# Fitting a nanobody to ribosomal protein L9

A protein surface that mixes acids, bases and a few nonpolar groups poses an awkward problem: a binder must complement each charge while making up for the water it displaces. Here that surface belonged to 50S ribosomal protein L9 from Pseudovibrio, possibly a single domain of it, and the binder was a 126-residue nanobody.

Target sequence: MAAKMKIEILKRTVCGGEPVAPGDVVNASEKDAKFLINMKKAETTTRRVGKAKAGEKPKEEDEPAGD

Starting nanobody: QVQLQESGGGLVQAGGSLRLSCAASERLSDDATVGWFRQGPGKEREFAAAIRVETGRTYYADSVKGRFTISRDNDKNTVYLQMNSLKPDDTAVYYCAASQEILPRSELNVNGFAYWGQGTQVTVSS

Modelled complex:
């Protein structure tokens, strides 16, 4: 039972052997997620899992960055 | 290198609207993030909004969400901030900022951006 992390893809890459694009939200193994986050290719998110669509507005679940 | 120029600031009554523009001196990278920050009297510079240039993905501070809209026109190397339902508390110098690299949400702060404009004053009267 491997732990999963929900991440948003920031830069085109591969996750779990599958190509992913900026704006995609996926559940990834903890190992894959931490690797992509460390490389600044992904970040944790509360958005729904799914592929990015051209022109689709993100949901208002985003949190602003702090100082 | 990259230079940012803000415009569109001014004096407006509460409830009014303004549109700020931020023109970059050259095309930004596909990884670039552009943000708007603001600094009110006696306050620290704070994040207001950001957009990732390639994807159009946006982020907003809670204090402006629903009232401000950030957008971009990549052909003109310009980012806009539409500010609606303005309040006196929105009075500040508004700064455009840019990074040529991807910024995760946790890095959308003053230290994450390498390039800064000179600022434009927005004053909201009651």
């Amino acid at each position: 039972m491997a732990a999963k992390m929900k991440i948003e893809i920031l830069k085109r890459t591969v996750c779990g052997g599958e190509p992913v694009a900026p704006g995609d939200v996926v559940n990834a193994s903890e190992k894959d997620a931490k690797f992509l986050i460390n490389m600044k290719k992904a970040e944790t998110t509360t958005r729904r899992v799914g592929k990015a669509k051209a022109g689709e507005k993100p949901k208002e679940e985003d949190e602003p960055a702090g100082d | 290198q990259v230079q940012l120029q803000e415009s569109g600031g001014g004096l407006v009554q509460a409830g009014g609207s303004l549109r700020l523009s931020c023109a970059a001196s050259e095309r930004l990278s596909d990884d670039a993030t552009v943000g708007w920050f603001r600094q009110g009297p006696g306050k620290e510079r704070e994040f207001a909004a950001a957009i990732r240039v390639e994807t159009g993905r946006t982020y907003y501070a809670d204090s402006v969400k629903g009232r401000f809209t950030i957008s971009r026109d990549n052909d003109k190397n310009t980012v806009y901030l539409q500010m609606n339902s303005l309040k006196p508390d929105d009075t500040a110098v508004y700064y455009c900022a840019a990074s040529q690299e991807i910024l995760p949400r946790s890095e959308l702060n003053v230290n994450g951006f390498a390039y800064w404009g000179q600022g434009t004053q927005v004053t909201v009267s009651s």

All structures and binding changes came from computational predictions, and none was measured. Residues are numbered sequentially along each chain, without an antibody numbering scheme.

Initially, the binder's Asp31, Arg52, Arg57 and Glu107 formed salt bridges with the target's Lys11, Glu43, Glu8 and Lys40, respectively. Binder Arg105 also paired with Glu43, and several side chains gathered around target Leu10. Each round modified the best design so far, the incumbent, and substitutions were carried forward only when they improved on it.

## Round 1: Thr55 to Ser and Pro104 to Thr

This variant was predicted to perform far better than the starting design and became the incumbent. In CDR2, Ser55 still rested against target Pro22. In CDR3, Thr104 kept proline's contact with target Lys40 but left Leu10.

Elsewhere, binder Phe47 met target Ala65, binder Glu54 paired with target Arg12, and binder Ile102 gained a backbone hydrogen bond to Lys40. Removing proline's constraint may have let the loop settle, although neither substitution was tested alone.

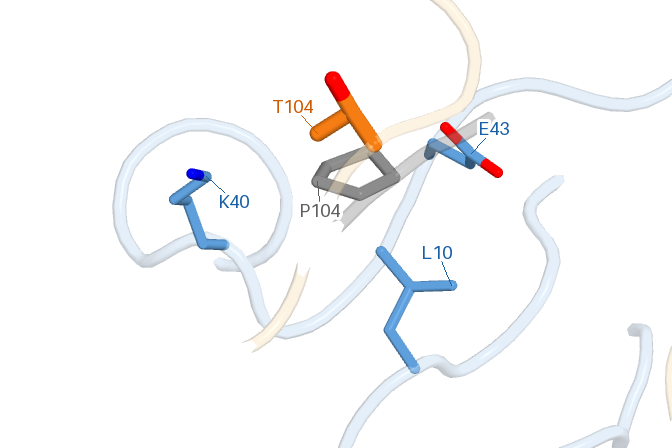
Pro104 to Thr, with the old side chain gray, the new one orange, and target Leu10, Lys40 and Glu43 blue. Only one of the repeated predictions is pictured each time, with dashes for its possible hydrogen bonds; the text counts only contacts that most of the models share.

## Round 2: Ser55 to Asp and Ile102 to Arg

Judged against the incumbent, this pair greatly diminished predicted binding. Ile102 had lain against target Leu10 and Lys11, and Ser55 against Pro22, but the variant could not be placed reliably. Charge may have been unwelcome at either packing site, particularly an arginine beside Lys11.

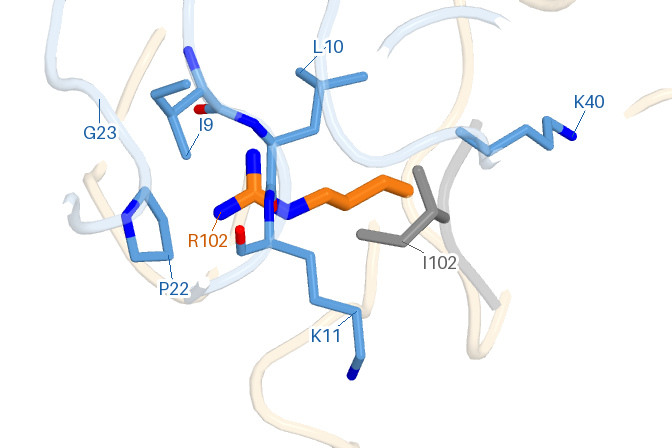
Ile102 to Arg, overlaid on the earlier pose, near target Leu10, Lys11 and Lys40.

## Round 3: Thr104 to Asp and Glu107 to Ser

With these substitutions included, the binder was expected to fall far short of the incumbent. Both original CDR3 residues had engaged target Lys40, one by packing and one by a salt bridge. No dependable pose emerged, suggesting that a relocated acid could not replace that arrangement.

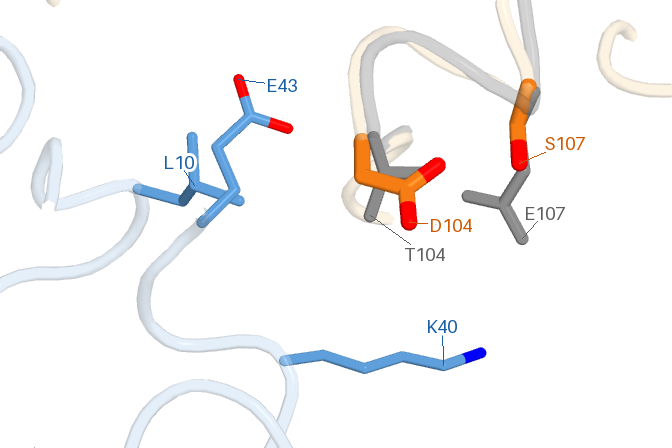
Thr104 to Asp and Glu107 to Ser, with target Leu10, Lys40 and Glu43.

## Round 4: Arg52 to Tyr and Glu54 to Gln

Computed affinity dropped sharply following these CDR2 substitutions. Arg52 had covered target Leu10 and paired with Glu43, while Glu54 had paired with target Arg12. Neutral replacements cannot form those salt bridges, which may explain why the variant found no convincing position.

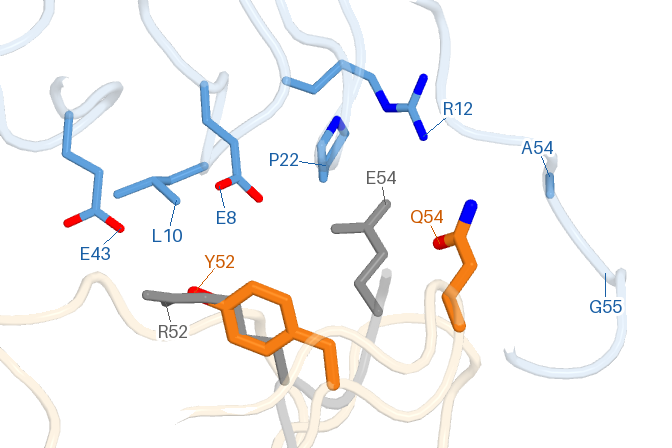
Arg52 to Tyr and Glu54 to Gln, with target Leu10, Arg12 and Glu43.

## Round 5: Gly56 to Pro and Arg105 to Tyr

With this pair, the modelled association seemed to deteriorate. In CDR2, Gly56 had grazed target Pro58, whereas proline lay against target residues 52 to 54. In CDR3, Tyr105 kept the backbone hydrogen bond to target Glu43 but lost arginine's salt bridge and its hydrogen bonds to Thr44, Pro64 and Gly66.

The binder shifted, its Arg52 and Glu54 lost their salt bridges, and its Asp62 approached the like-charged target Glu63. The new packing apparently could not compensate.

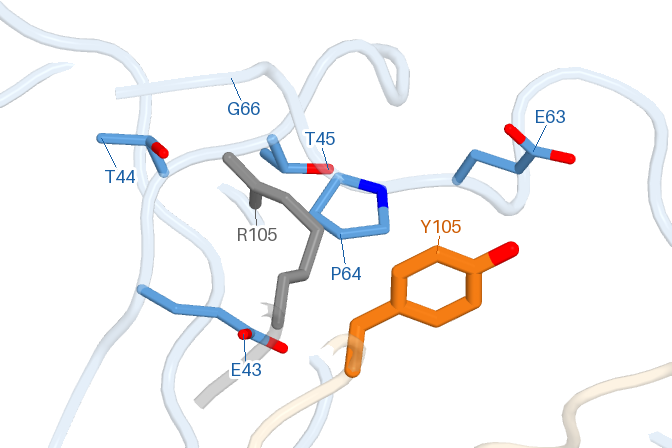
Arg105 to Tyr, with target Glu43, Thr44, Glu63 and Pro64.

## Round 6: Thr33 to Val and Leu108 to Phe

The binder bearing these substitutions was predicted to stick better than the incumbent, and both were kept. In CDR3, Leu108 had only brushed target Ala65 and Gly66, whereas phenylalanine packed against Ala65. The binder's framework Lys65 also reached target Asp62.

The broad ring plausibly offered a better packing surface. Position 33 in CDR1 had no stable target contact before or after, but may have contributed indirectly.

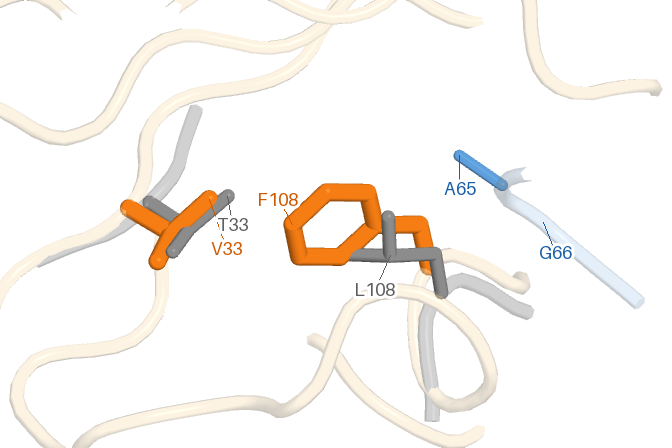
Leu108 to Phe and Thr33 to Val, with target Ala65 and Gly66.

## Round 7: Arg52 to Met and Ile102 to Trp

This variant performed far worse than the incumbent in the prediction, and its placement was uncertain. Both original residues had touched target Leu10. Methionine could not reproduce the salt bridge to target Glu43, and tryptophan may have been too bulky for isoleucine's place.

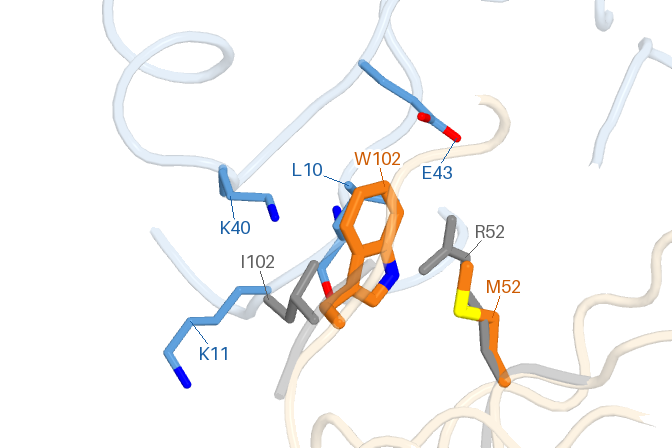
Ile102 to Trp and Arg52 to Met, overlaid on the earlier pose, near target Leu10, Lys11, Lys40 and Glu43.

## Round 8: Tyr59 to Asn

Tyr59 to Asn conferred improved predicted binding and was carried forward. This CDR2 tyrosine had initially hydrogen-bonded to target Glu43, but by now it rested on Ala65. The smaller asparagine did the same, so the contacts did not explain the gain.

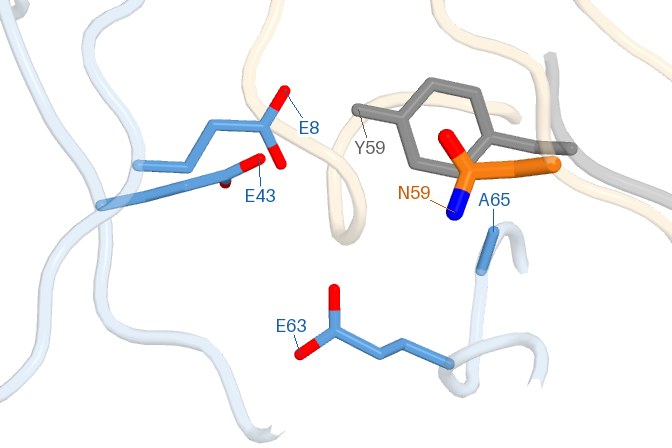
Tyr59 to Asn, with target Glu43, Glu63 and Ala65.

## Round 9: Val53 to Trp

With Val53 to Trp, the binder was expected to track the incumbent closely, and the substitution was not kept. Neither side chain at this CDR2 position engaged the target steadily. Contacts from binder Lys65 to target Asp62 and from binder Arg105 to target Pro64 disappeared without evident cost.

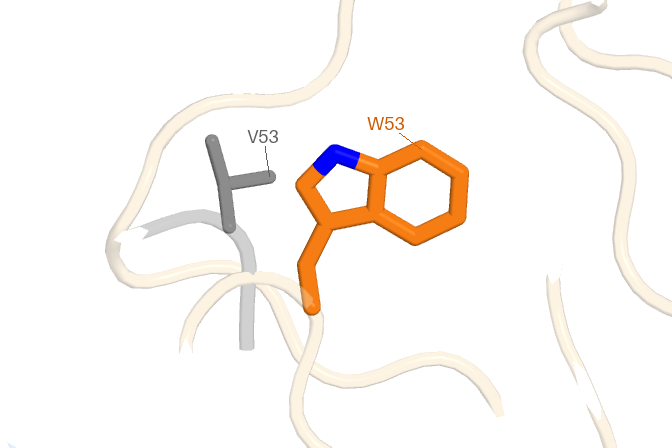
Val53 to Trp, with no target residue close enough to be drawn.

## Round 10: Thr104 to Ser

Predicted affinity decreased following Thr104 to Ser. Threonine had packed against target Lys40, whereas serine only skimmed Lys40 and Glu43. Because both carry a hydroxyl, threonine's extra methyl group probably supplied useful packing.

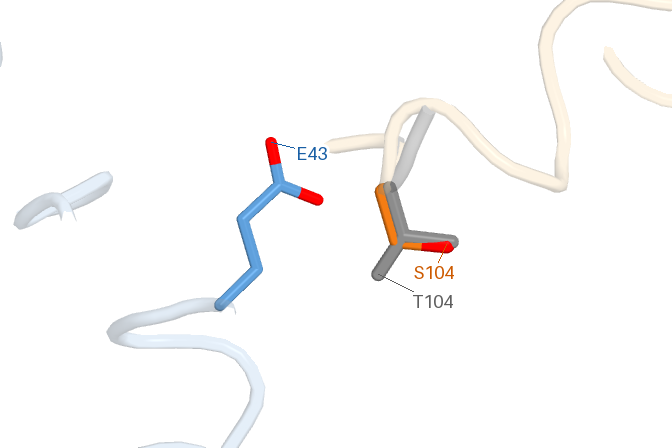
Thr104 to Ser near target Glu43, with the old binder overlaid on the new pose.

## Round 11: Arg57 to Gly and Asn109 to Asp

With these substitutions, the computed association seemed to weaken greatly. Arg57 in CDR2 had paired with target Glu8 despite lying against the like-charged Arg47, and Asn109 in CDR3 had grazed target Gly66 and Asp67. Neither replacement held a contact, and the shifted binder lost packing against target Ala65 and Asp62. Losing the salt bridge or placing an acid near Asp67 could each have hurt.

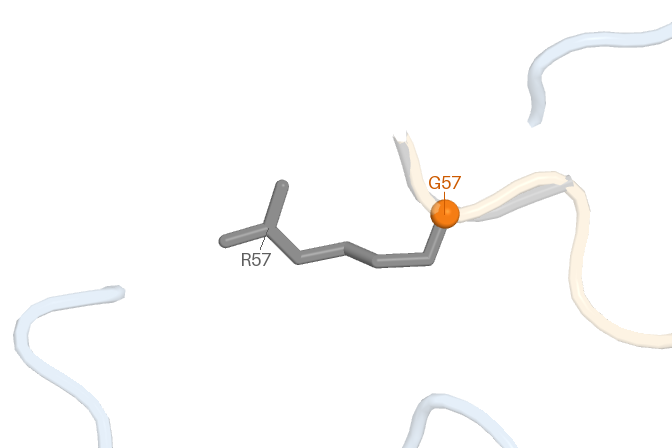
Arg57 to Gly, with the old binder overlaid on the new pose and no target residue near enough to draw.

## Round 12: Arg105 to Asn

The binder bearing Arg105 to Asn was predicted to stick far worse than the incumbent. Arginine had bridged target Glu43 and Glu63 and hydrogen-bonded to the backbone of Thr44, Pro64 and Gly66. Asparagine engaged only Glu43, and binder Arg52 and Asn59 lost packing too. This isolated change suggested that the position needed reach and positive charge.

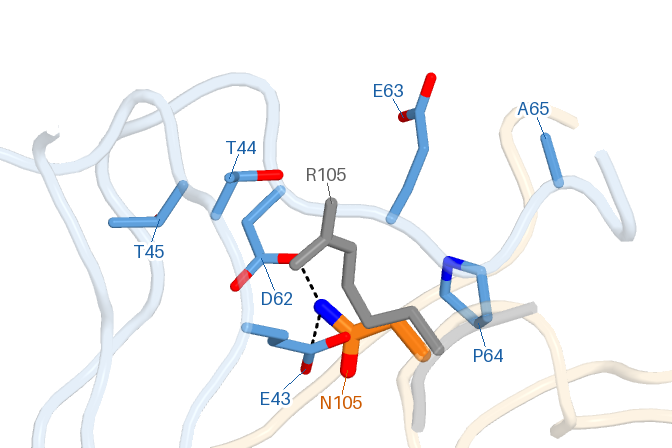
Arg105 to Asn, with target Glu43, Thr44, Glu63 and Pro64.

## Round 13: Ser55 to Gly and Arg57 to Phe

This variant's modelled performance fell far below the incumbent's, with no trustworthy pose. Phenylalanine could not replace arginine's salt bridge to target Glu8, while glycine may have loosened the loop where serine had met target Pro22.

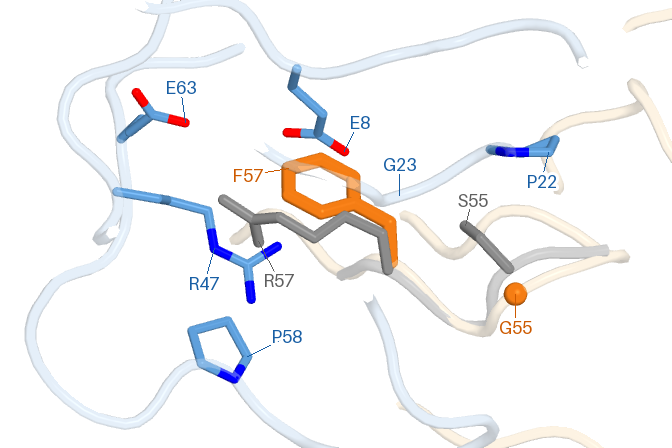
Arg57 to Phe and Ser55 to Gly, overlaid on the earlier pose, near target Glu8, Pro22 and Arg47.

## Round 14: Ser55 to Tyr and Asn59 to Arg

Relative to the incumbent, this pair diminished predicted binding. Tyr55 retained target Pro22 and added packing with Gly23 and a hydrogen bond to Glu8. Arg59, however, gave up target Ala65 and scarcely reached Asp62. Binder Glu54 lost its salt bridge, and binder Lys65 and Thr104 lost their packing, which apparently outweighed tyrosine's local gains.

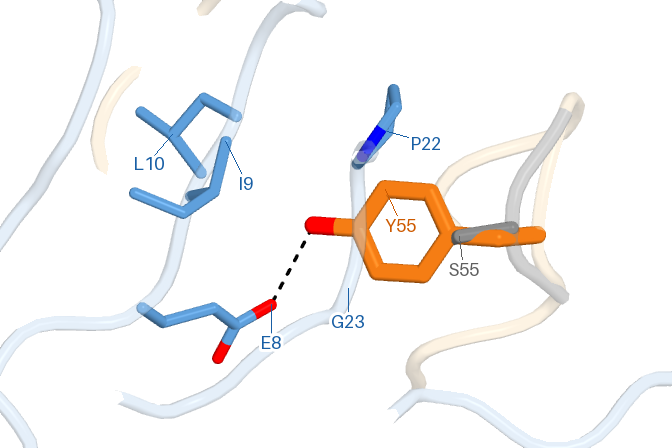
Ser55 to Tyr, with target Glu8, Pro22 and Gly23.

## Round 15: Leu103 to Pro and Phe108 to Val

Carrying these CDR3 substitutions, the binder was expected to underperform the incumbent badly, and it could not be positioned with confidence. Leu103 had only lightly touched target Leu10 and Lys40, but proline could have distorted the loop. Valine may also have been too short to replace phenylalanine against target Ala65.

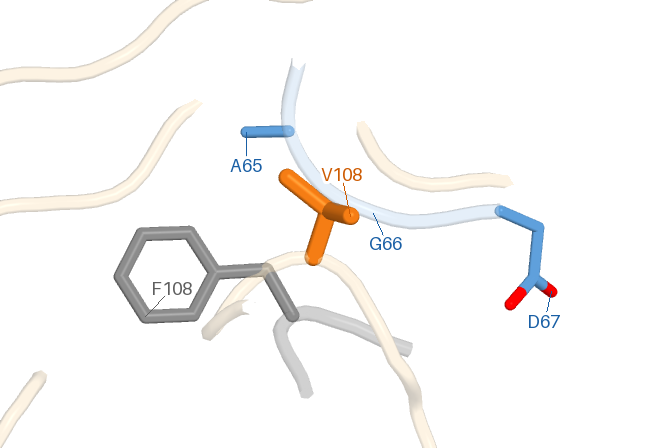
Phe108 to Val, overlaid on the earlier pose, near target Ala65, Gly66 and Asp67.

## Round 16: Arg105 to Tyr

Computed affinity decreased steeply following Arg105 to Tyr alone. Tyrosine touched target Glu43 and hydrogen-bonded to Glu8, but arginine's salt bridges were gone. As the binder moved, its Arg52 paired with Glu8, while its Phe47, Asn59 and Lys65 let go of the target's C-terminal tail. As with asparagine, a neutral polar group seemed unable to replace the charge.

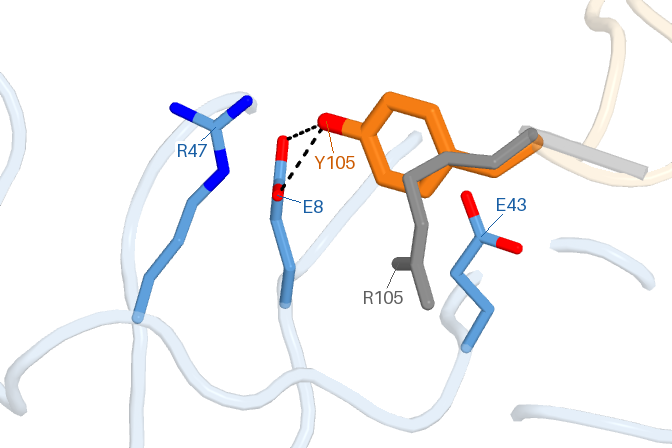
Arg105 to Tyr near target Glu8, Glu43 and Arg47, with the old binder overlaid on the new pose.

## Round 17: Ser55 to Trp and Leu103 to Tyr

With this pair, the predicted association seemed to deteriorate severely. Ser55 had sat against target Pro22, and Leu103 at the fringe of target Leu10 and Lys40. The large rings may have crowded the interface, but no reliable pose was available to show it.

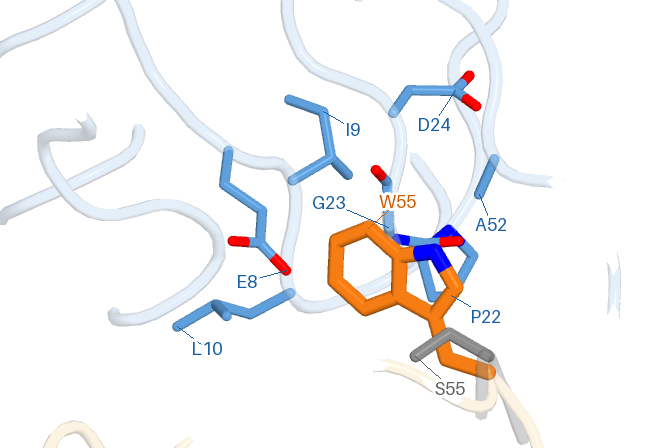
Ser55 to Trp, overlaid on the earlier pose, near target Glu8, Pro22 and Gly23.

## The resulting design

The best design came from round 8 and combined Thr33 to Val, Thr55 to Ser, Tyr59 to Asn, Pro104 to Thr and Leu108 to Phe. It was predicted to bind far better than the start, with moderate confidence in its interface.

Final nanobody: QVQLQESGGGLVQAGGSLRLSCAASERLSDDAVVGWFRQGPGKEREFAAAIRVESGRTNYADSVKGRFTISRDNDKNTVYLQMNSLKPDDTAVYYCAASQEILTRSEFNVNGFAYWGQGTQVTVSS

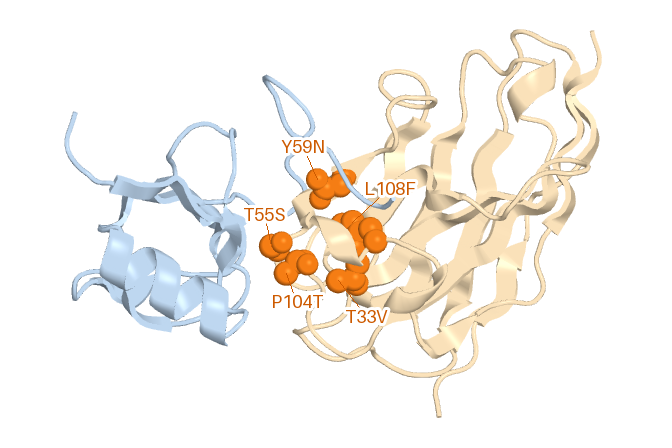
The final complex, with the target pale blue, the binder pale orange and the substituted side chains as orange spheres.

## What this target wants from a binder

The predictions most clearly favored arginine at binder position 105, reaching target Glu43, Glu63 and nearby backbone. Single substitutions also supported threonine over serine at 104, against target Lys40, and asparagine over tyrosine at 59, for reasons that remained unclear.

Paired substitutions gave less direct support for matching charges, with binder Arg52, Glu54, Arg57 and Glu107 facing target Glu43, Arg12, Glu8 and Lys40, respectively. The favored packing placed binder Ile102 on target Leu10 and Lys11, a small serine at 55 on target Pro22, and an aromatic ring at 108 on target Ala65.

The predictions disfavored variants that neutralized those charged binder residues, put charge or bulk at 55 or 102, or replaced Leu103 with proline or tyrosine. They also argued against gaining a new local contact at the expense of the established salt bridges.